# A nanobody against a Pseudomonas carrier domain-containing protein

Our target is a carrier domain-containing protein from Pseudomonas: MGLSVVEISVEAKVAYILSEYLGVSCKLESCLRIVEDLNVDSMGVVEIVVLIGEEFDIEVPPDQVARWRSVMDIINTVQDVLRR

Our starting nanobody, numbered sequentially along its chain: QVQLQESGGGLVQAGGSLRLSCAASGRTDSINDMGWFRKAPGKEREFVAAIKWSSGSTYYADSVKGRFAFSRDNAKNTVYLQMNSLKPEDTAVYYCVAASPDRDPSGNPPFGVYWGQGTQVTVSS

Predicted starting complex, target first:
Amino acid sequence: MGLSVVEISVEAKVAYILSEYLGVSCKLESCLRIVEDLNVDSMGVVEIVVLIGEEFDIEVPPDQVARWRSVMDIINTVQDVLRR
Amino acid sequence: QVQLQESGGGLVQAGGSLRLSCAASGRTDSINDMGWFRKAPGKEREFVAAIKWSSGSTYYADSVKGRFAFSRDNAKNTVYLQMNSLKPEDTAVYYCVAASPDRDPSGNPPFGVYWGQGTQVTVSS
């Protein structure tokens, strides 16, 4: 049992949010790239920021959003903010 | 680098109309998309409408399709949201947003999201 319940919950919730936004039924791997693999455009990133912020009741840091490349980056951002 | 200022909010009777404006200033040559989101009391912030800067294509949330029309003034860095057939459920603070540029996987140039301060729209029954 190498992962905490909180970390599993964040990863699962982020994957669910992205799957619902993208309209896909398949599992989203955390290594998938937001632009190249998921075809998320700039307004799509804005929508994801809003969805993530509302789900976790956090303010997503703009400087981290600017550096997001993969689903894992989104997960890491949420985990970092929640540890505050 | 990009500043947004909304205007045109106010109080209106159900079935009425309002036109929101959002003026962009600063590094406006880097804007790739503009959009509107809204936040009602006790509800999550939700997408309303967007316009792709390059194509002029517009996109709407299902709840506003056929009632709202998003447009831009090509001569100005200003976009408009024409809101018709307003319902009490449309009551919210409306936020203008700009996104720039479309993200390069290498992070060049850095992606930016810029929000306005919001304008209150109240629709009375």
């Amino acid at each position: 049992m190498g992962l905490s319940v909180v970390e599993i919950s964040v990863e699962a919730k982020v994957a669910y949010i992205l799957s619902e936004y993208l309209g896909v039924s398949c599992k989203l791997e955390s290594c998938l790239r937001i632009v190249e693999d998921l075809n998320v455009d700039s307004m799509g990133v804005v929508e994801i920021v809003v969805l993530i912020g509302e789900e976790f009741d956090i303010e997503v840091p703009p400087d981290q959003v600017a550096r997001w490349r993969s689903v894992m980056d989104i997960i890491n951002t949420v985990q970092d903010v929640l540890r505050r | 680098q990009v500043q947004l200022q909304e205007s045109g909010g106010g109080l209106v009777q159900a079935g009425g109309s309002l036109r929101l404006s959002c003026a962009a200033s600063g590094r406006t040559d880097s804007i790739n998309d503009m959009g509107w989101f809204r936040k009602a009391p006790g509800k999550e912030r939700e997408f309303v409408a967007a316009i792709k800067w390059s194509s002029g294509s517009t996109y709407y949330a299902d709840s506003v399709k056929g009632r709202f029309a998003f447009s831009r003034d090509n001569a100005k860095n200003t976009v408009y949201l024409q809101m018709n057939s307003l319902k009490p459920e449309d009551t919210a603070v409306y936020y203008c947003v700009a996104a720039s540029p479309d993200r390069d996987p290498s992070g060049n140039p850095p992606f930016g999201v810029y929000w306005g301060q919001g304008t209150q729209v109240t629709v009375s029954s």

Every structure here is computed, and every effect comes from a model's assessment of the interface rather than from measurement.

## CDR3 and its neighbours in CDR1 and CDR2

We begin with A50L in CDR2, plus P110V and F111H in CDR3. The predicted verdict: an improved binder, which becomes our incumbent. Leu50, like the alanine before it, rests on the target's Met43. Val110 reaches the target's Ala66, Arg67 and Arg69, where proline had no lasting contact. His111 keeps phenylalanine's contacts with the target's Ser42 and Val45, adds Val35 and Asp41, and hydrogen-bonds to the Val40 backbone, which a phenyl ring cannot do. The pose also shifts, pairing the binder's Asp104 with the target's Arg69, so we cannot credit any one mutation.

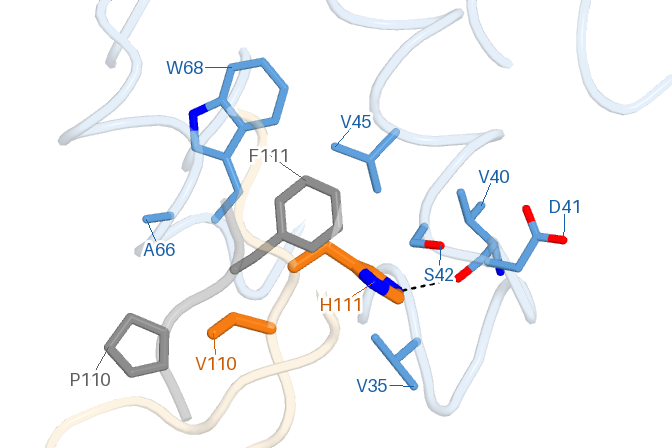
F111H and P110V near the target's Val40, Val45 and Ala66, with old side chains gray, new ones orange and target residues blue. Each close-up shows one of several predicted models, with close polar atoms joined by dashes; a bond that most other predictions lack is treated as absent in the text.

Following S100K and V110Q in CDR3, the nanobody is predicted to bind far more weakly. Ser100 only grazes the target's Ser42, while Val110 lies against Ala66, Arg67 and Arg69. Both replacements are longer and polar, and may fit poorly, but the model cannot place this variant reliably enough to tell us.

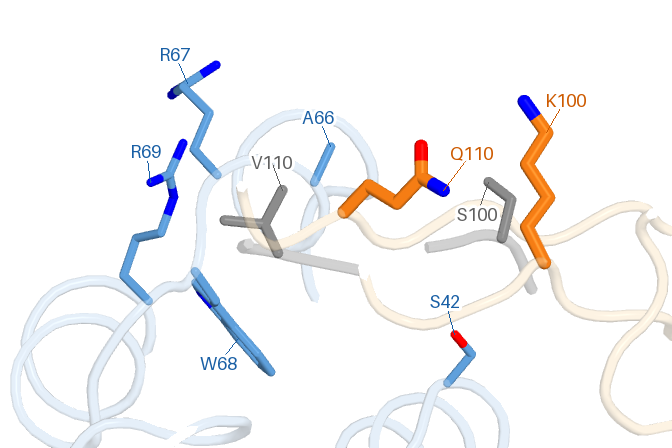
V110Q and S100K with the target's Ser42, Ala66 and Arg69.

With D33N in CDR1 and N108G in CDR3, the modelled binder holds the target far less firmly. Asp33 hydrogen-bonds to the target's Ser42 and touches Met43, and Asn108 leans on Arg69. We remove a charge from one and the side chain from the other. No convincing complex emerges, and either could be responsible.

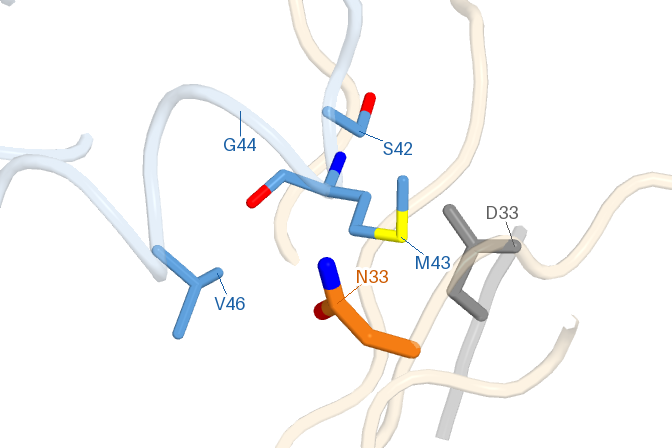
D33N beside the target's Ser42 and Met43.

The variant with L50I in CDR2 and P109R in CDR3 loses much predicted strength against the incumbent, and its placement is uncertain. Isoleucine changes the branching next to the target's Met43. Pro109 sits against the target's Val35 and Glu36, its backbone hydrogen-bonded to Arg69. An arginine there might be repelled by Arg69, though that is only an inference.

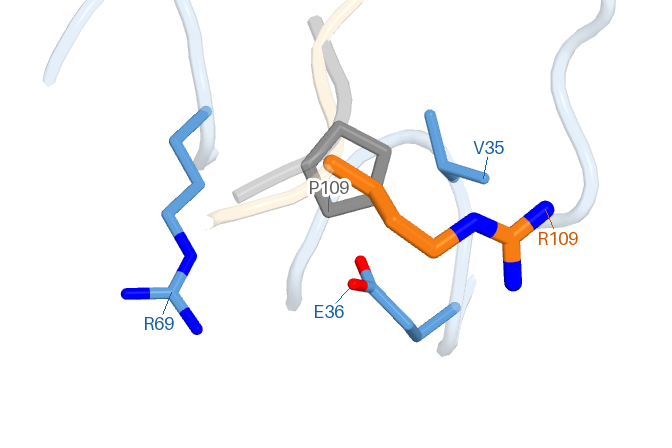
P109R near the target's Val35, Glu36 and Arg69.

Introducing D33N, L50A and H111F, one in each CDR, is expected to lower binding sharply. We neutralize Asp33 beside the target's Ser42, shrink the side chain on Met43 and give up histidine's hydrogen bond to Val40. No reliable pose results. D33N has now appeared in two large setbacks, but never alone.

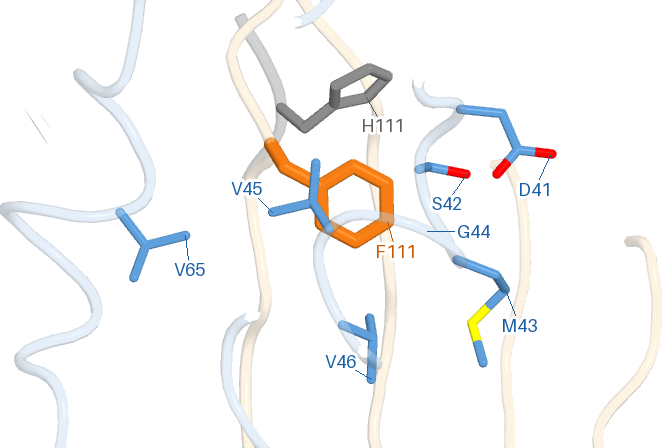
H111F, overlaid on the earlier design's pose, near the target's Asp41, Ser42 and Val45.

The binder bearing V110I and H111P in CDR3 is predicted to stick worse than the incumbent. Isoleucine adds a little bulk by the target's Ala66 and Arg69. Proline replaces the histidine that touches Val35 and Val45, removing its hydrogen-bonding ring and constraining the backbone. That seems the more disruptive mutation, but we have no trustworthy structure to check.

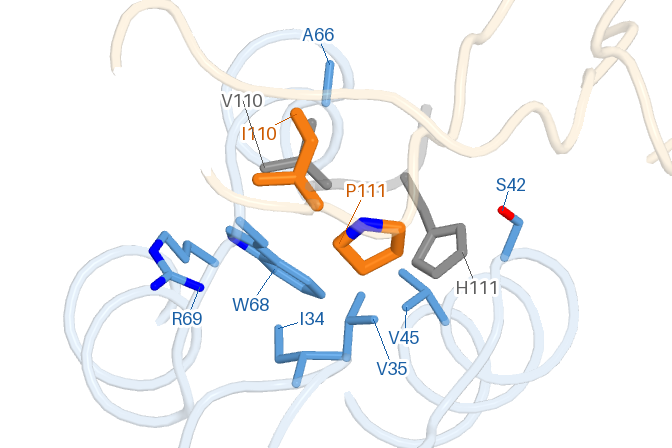
H111P and V110I with the target's Val35, Val45, Ala66 and Arg69.

Next come N108R, V110A and V113F, all in CDR3. The computed verdict: a badly impaired binder, with no settled pose. Arg108 puts positive charge where asparagine meets the target's Arg69, and Ala110 trims a neighbouring contact. Val113 nestles against the target's Val45, Val46 and Val65, where a phenyl ring may be too large.

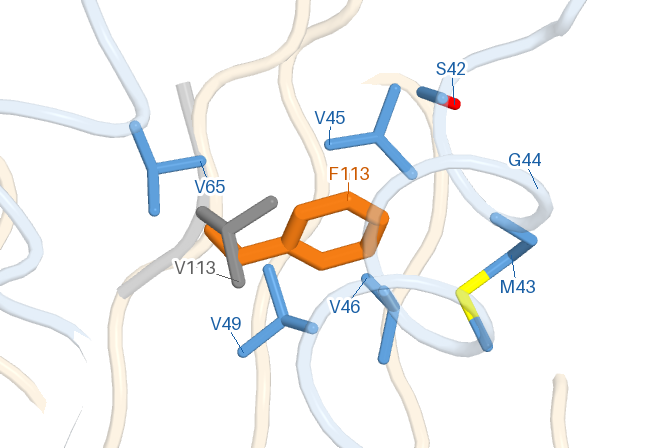
V113F, overlaid on the earlier design's pose, near the target's Val45, Val46 and Val65.

Following K52L in CDR2 and N108K in CDR3, predicted binding is much weaker. Leucine cannot keep Lys52's salt bridge to the target's Asp41, and the new lysine replaces a neutral neighbour of Arg69. Both look electrostatically unfavorable, although the model gives no dependable arrangement that would separate them.

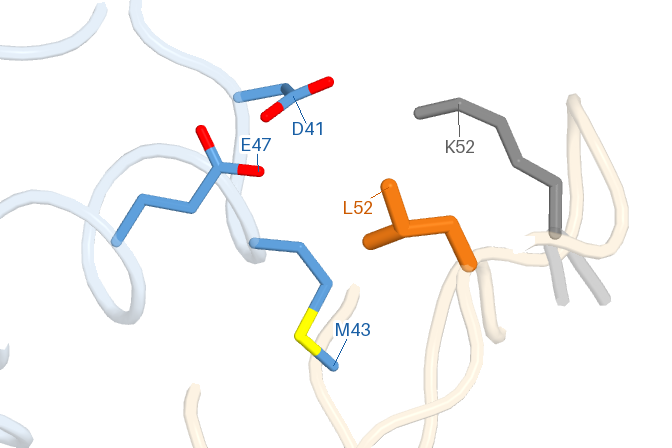
K52L with the target's Asp41, Met43 and Glu47.

With L50P in CDR2 and P109V in CDR3, the modelled binder holds the target about as firmly, and we keep the incumbent. Pro50 loses touch with the target's Met43, and Val109 leaves Val35, Glu36 and Arg69, just brushing Ala66. The pose shifts: the binder's Asp104 loses its salt bridge, while its framework Arg45 gains one with the target's Glu54 and its Phe47 meets Glu47. These gains may offset the losses.

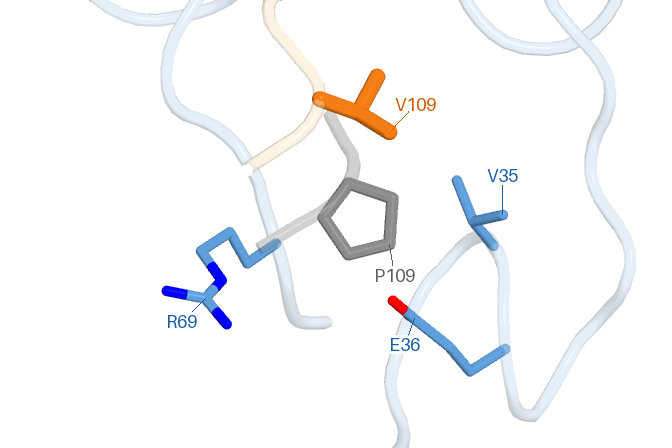
P109V near the target's Val35, Glu36 and Arg69.

## CDR3 around the target's Ser42

The variant with A99G, H111F and G112F falls far below the incumbent in predicted strength. Glycine removes the methyl group resting on the target's Ser42, and Phe111 cannot hydrogen-bond to Val40. Phe112 puts a large ring where glycine just skims Ala66. With the complex unresolved, any of these could matter.

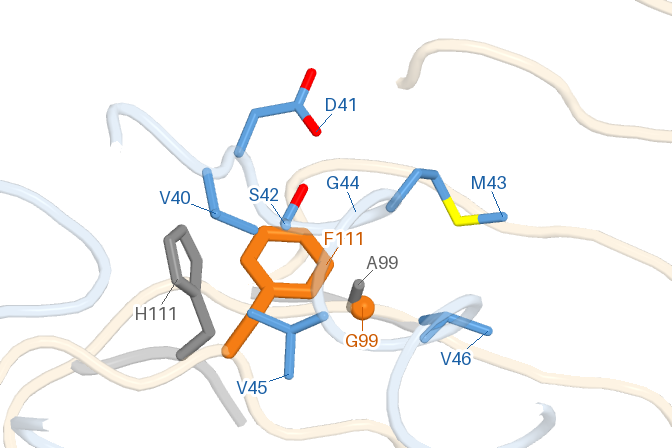
H111F and A99G, overlaid on the earlier design's pose, near the target's Val40, Ser42 and Val45.

Introducing A99M, D104M and P109L is expected to lower binding greatly. Met99 may crowd the target's Ser42, Met104 forfeits the salt bridge to Arg69, and Leu109 replaces the rigid ring beside Val35 and Glu36. These remain possibilities, since the model finds no convincing fit.

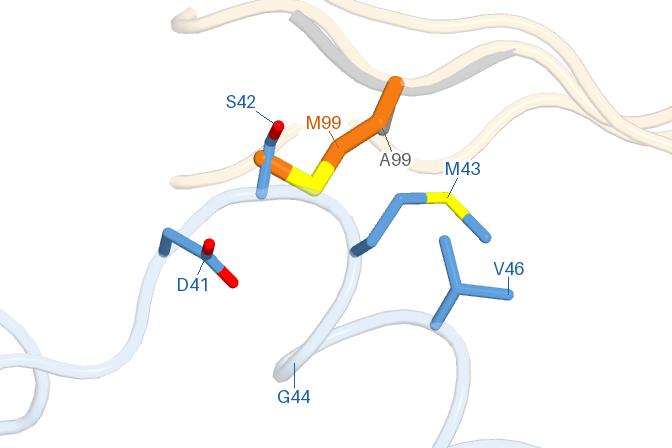
A99M, overlaid on the earlier design's pose, near the target's Ser42 and Met43.

The binder bearing P101I alone is predicted to stick far better, and becomes the incumbent. Proline makes no persistent contact, whereas Ile101 lies against the target's Asp41 and Ser42. The rest of CDR3 adjusts: Val97 and Ala99 reach the target's Met43, and Arg103 forms a salt bridge with Glu36, while Pro109 and Val110 give up some contacts. His111 now lies against the target's Val45, Val65, Ala66 and Trp68, with hydrogen bonds to the Ala66 and Trp68 backbones. The gain plausibly reflects both added contact and release from proline's backbone constraint.

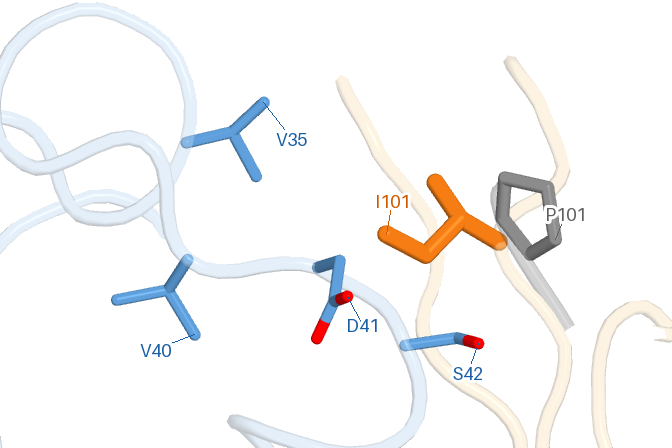
P101I with the target's Val35, Asp41 and Ser42.

Now we take I101P, V110P and H111F together. The predicted verdict: a severely impaired binder, which the model cannot place with confidence. We lose isoleucine's contact with the target's Asp41 and Ser42, stiffen the loop near Ala66, and remove the histidine bonded to Trp68. Undoing P101I could explain much of this, though the others may contribute.

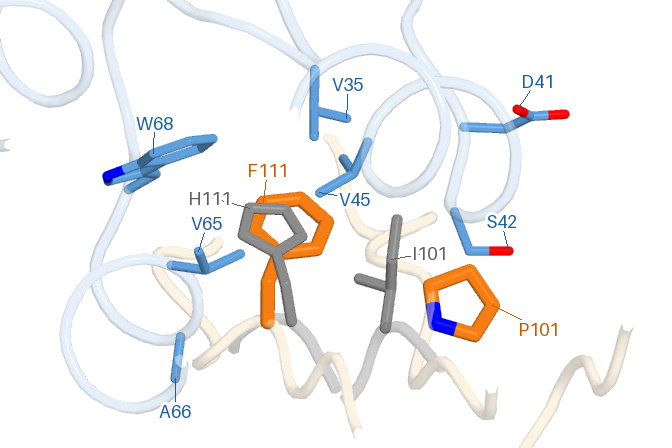
H111F and I101P with the target's Asp41, Ser42, Val45 and Trp68.

## The CDRs around the target's Met43 and Trp68

Following N32D in CDR1 and L50K in CDR2, the nanobody is predicted to bind more strongly, and we carry both forward. Asp32 has less contact with the target's Ser42 than asparagine did. Lys50 keeps leucine's contact with Met43 and adds a salt bridge to Glu47. Lysine suits this spot, with a hydrocarbon stem for the methionine and a charged tip for the glutamate. It is the likelier contributor, but is not tested alone.

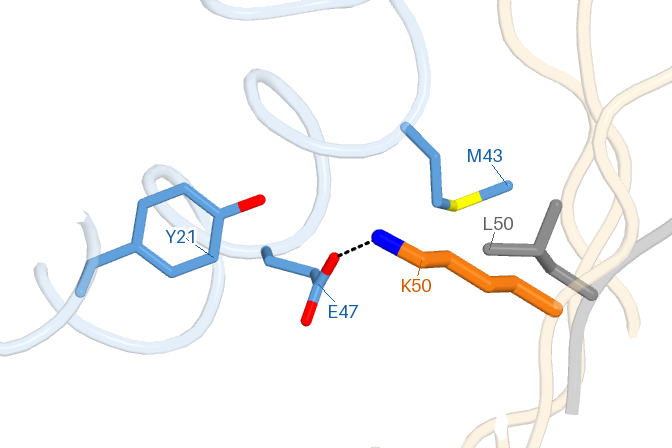
L50K with the target's Tyr21, Met43 and Glu47.

With R103Y, N108Q and H111F in CDR3, the modelled hold is about as firm, so the incumbent stays. Tyr103 gives up the salt bridge to the target's Glu36 and only grazes Val35, while Gln108 still meets Arg69. Phe111 loses the hydrogen bond to Trp68, but keeps the backbone bond to Ala66 and lies among Val35, Val45, Val65 and Trp68. So despite its presence in earlier setbacks, phenylalanine can serve here in this setting.

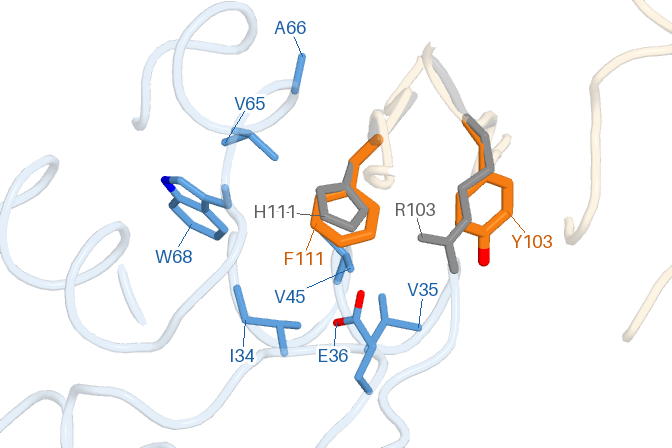
H111F and R103Y with the target's Val35, Glu36, Val65 and Trp68.

The variant with D33Q and M34V in CDR1 roughly keeps the incumbent's predicted strength, and is not adopted. Gln33 preserves the hydrogen bond to the target's Ser42 and the contact with Met43, though not the bond to its backbone. It also replaces a like-charge encounter with Asp41 by a hydrogen bond. However, the binder's Lys52 and Ile101 lose their contacts with Asp41, perhaps cancelling that benefit. Position 34 stays at the fringe of Met43.

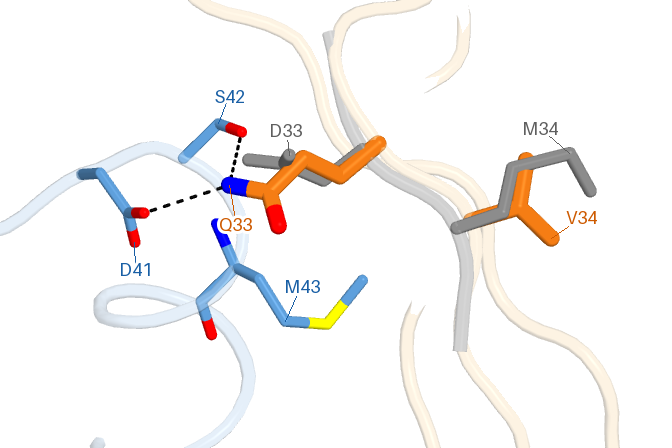
D33Q and M34V beside the target's Asp41, Ser42 and Met43.

Introducing M34V alone is expected to leave binding essentially intact, and the incumbent remains. Either side chain scarcely reaches the target's Met43. This suggests that D33Q is also close to neutral, and that position 33 need not be charged.

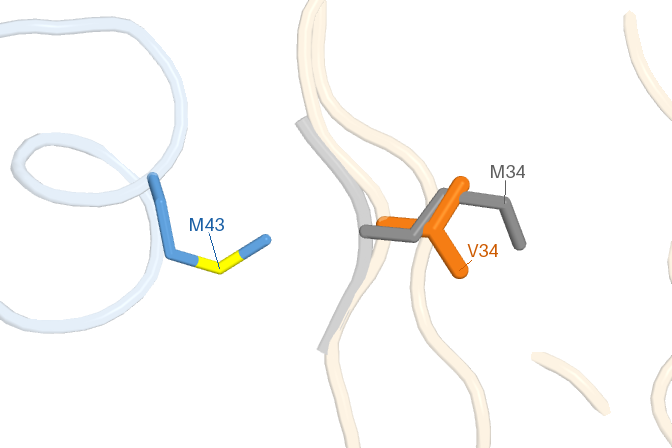
M34V near the target's Met43.

## The whole interface

Our best design carries N32D, A50K, P101I, P110V and F111H. It is predicted to bind far better than the starting nanobody, with a confidently modelled interface.

Its sequence is: QVQLQESGGGLVQAGGSLRLSCAASGRTDSIDDMGWFRKAPGKEREFVAKIKWSSGSTYYADSVKGRFAFSRDNAKNTVYLQMNSLKPEDTAVYYCVAASIDRDPSGNPVHGVYWGQGTQVTVSS

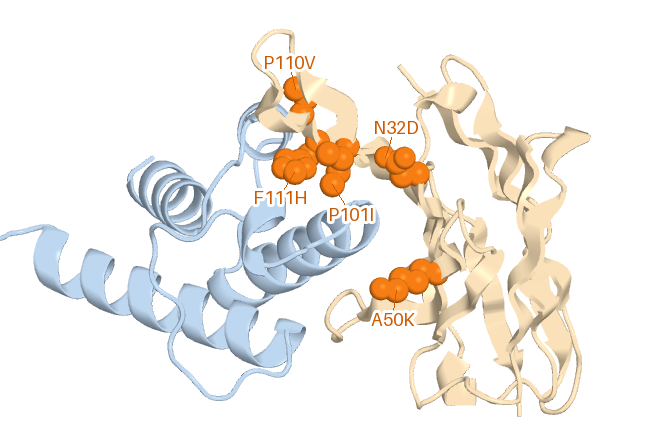
The final complex, with the target pale blue, the binder pale orange and side chains that differ from the start as orange spheres.

What does this target want? The predictions favor nonpolar cover for its helical Met43, Val46 and Val50, supplied by the binder's Phe37, Val97, Ala99, Val113 and Trp115. They favor isoleucine over proline at binder position 101, against the target's Asp41 and Ser42, which is our one gain traced to a single mutation. Position 111 suits a ring, histidine or in some settings phenylalanine, against the target's Val45, Val65 and Trp68. Position 33 suits a hydrogen-bonding partner for the target's Ser42, with aspartate and glutamine both serving.

Around these, the predictions favor complementary charges: the binder's Lys50, Lys52 and Arg103 face Glu47, Asp41 and Glu36, and its Asp104 faces Arg69. Still, each of the last three pairings is lost in some variant without a net predicted cost.

Finally, the predictions argue against positive charge at binder positions 108 and 109, near the target's Arg69, against bulky side chains at 99, 112 and 113, and against asparagine at 33. Those warnings all come from combined mutations, so treat them as tentative.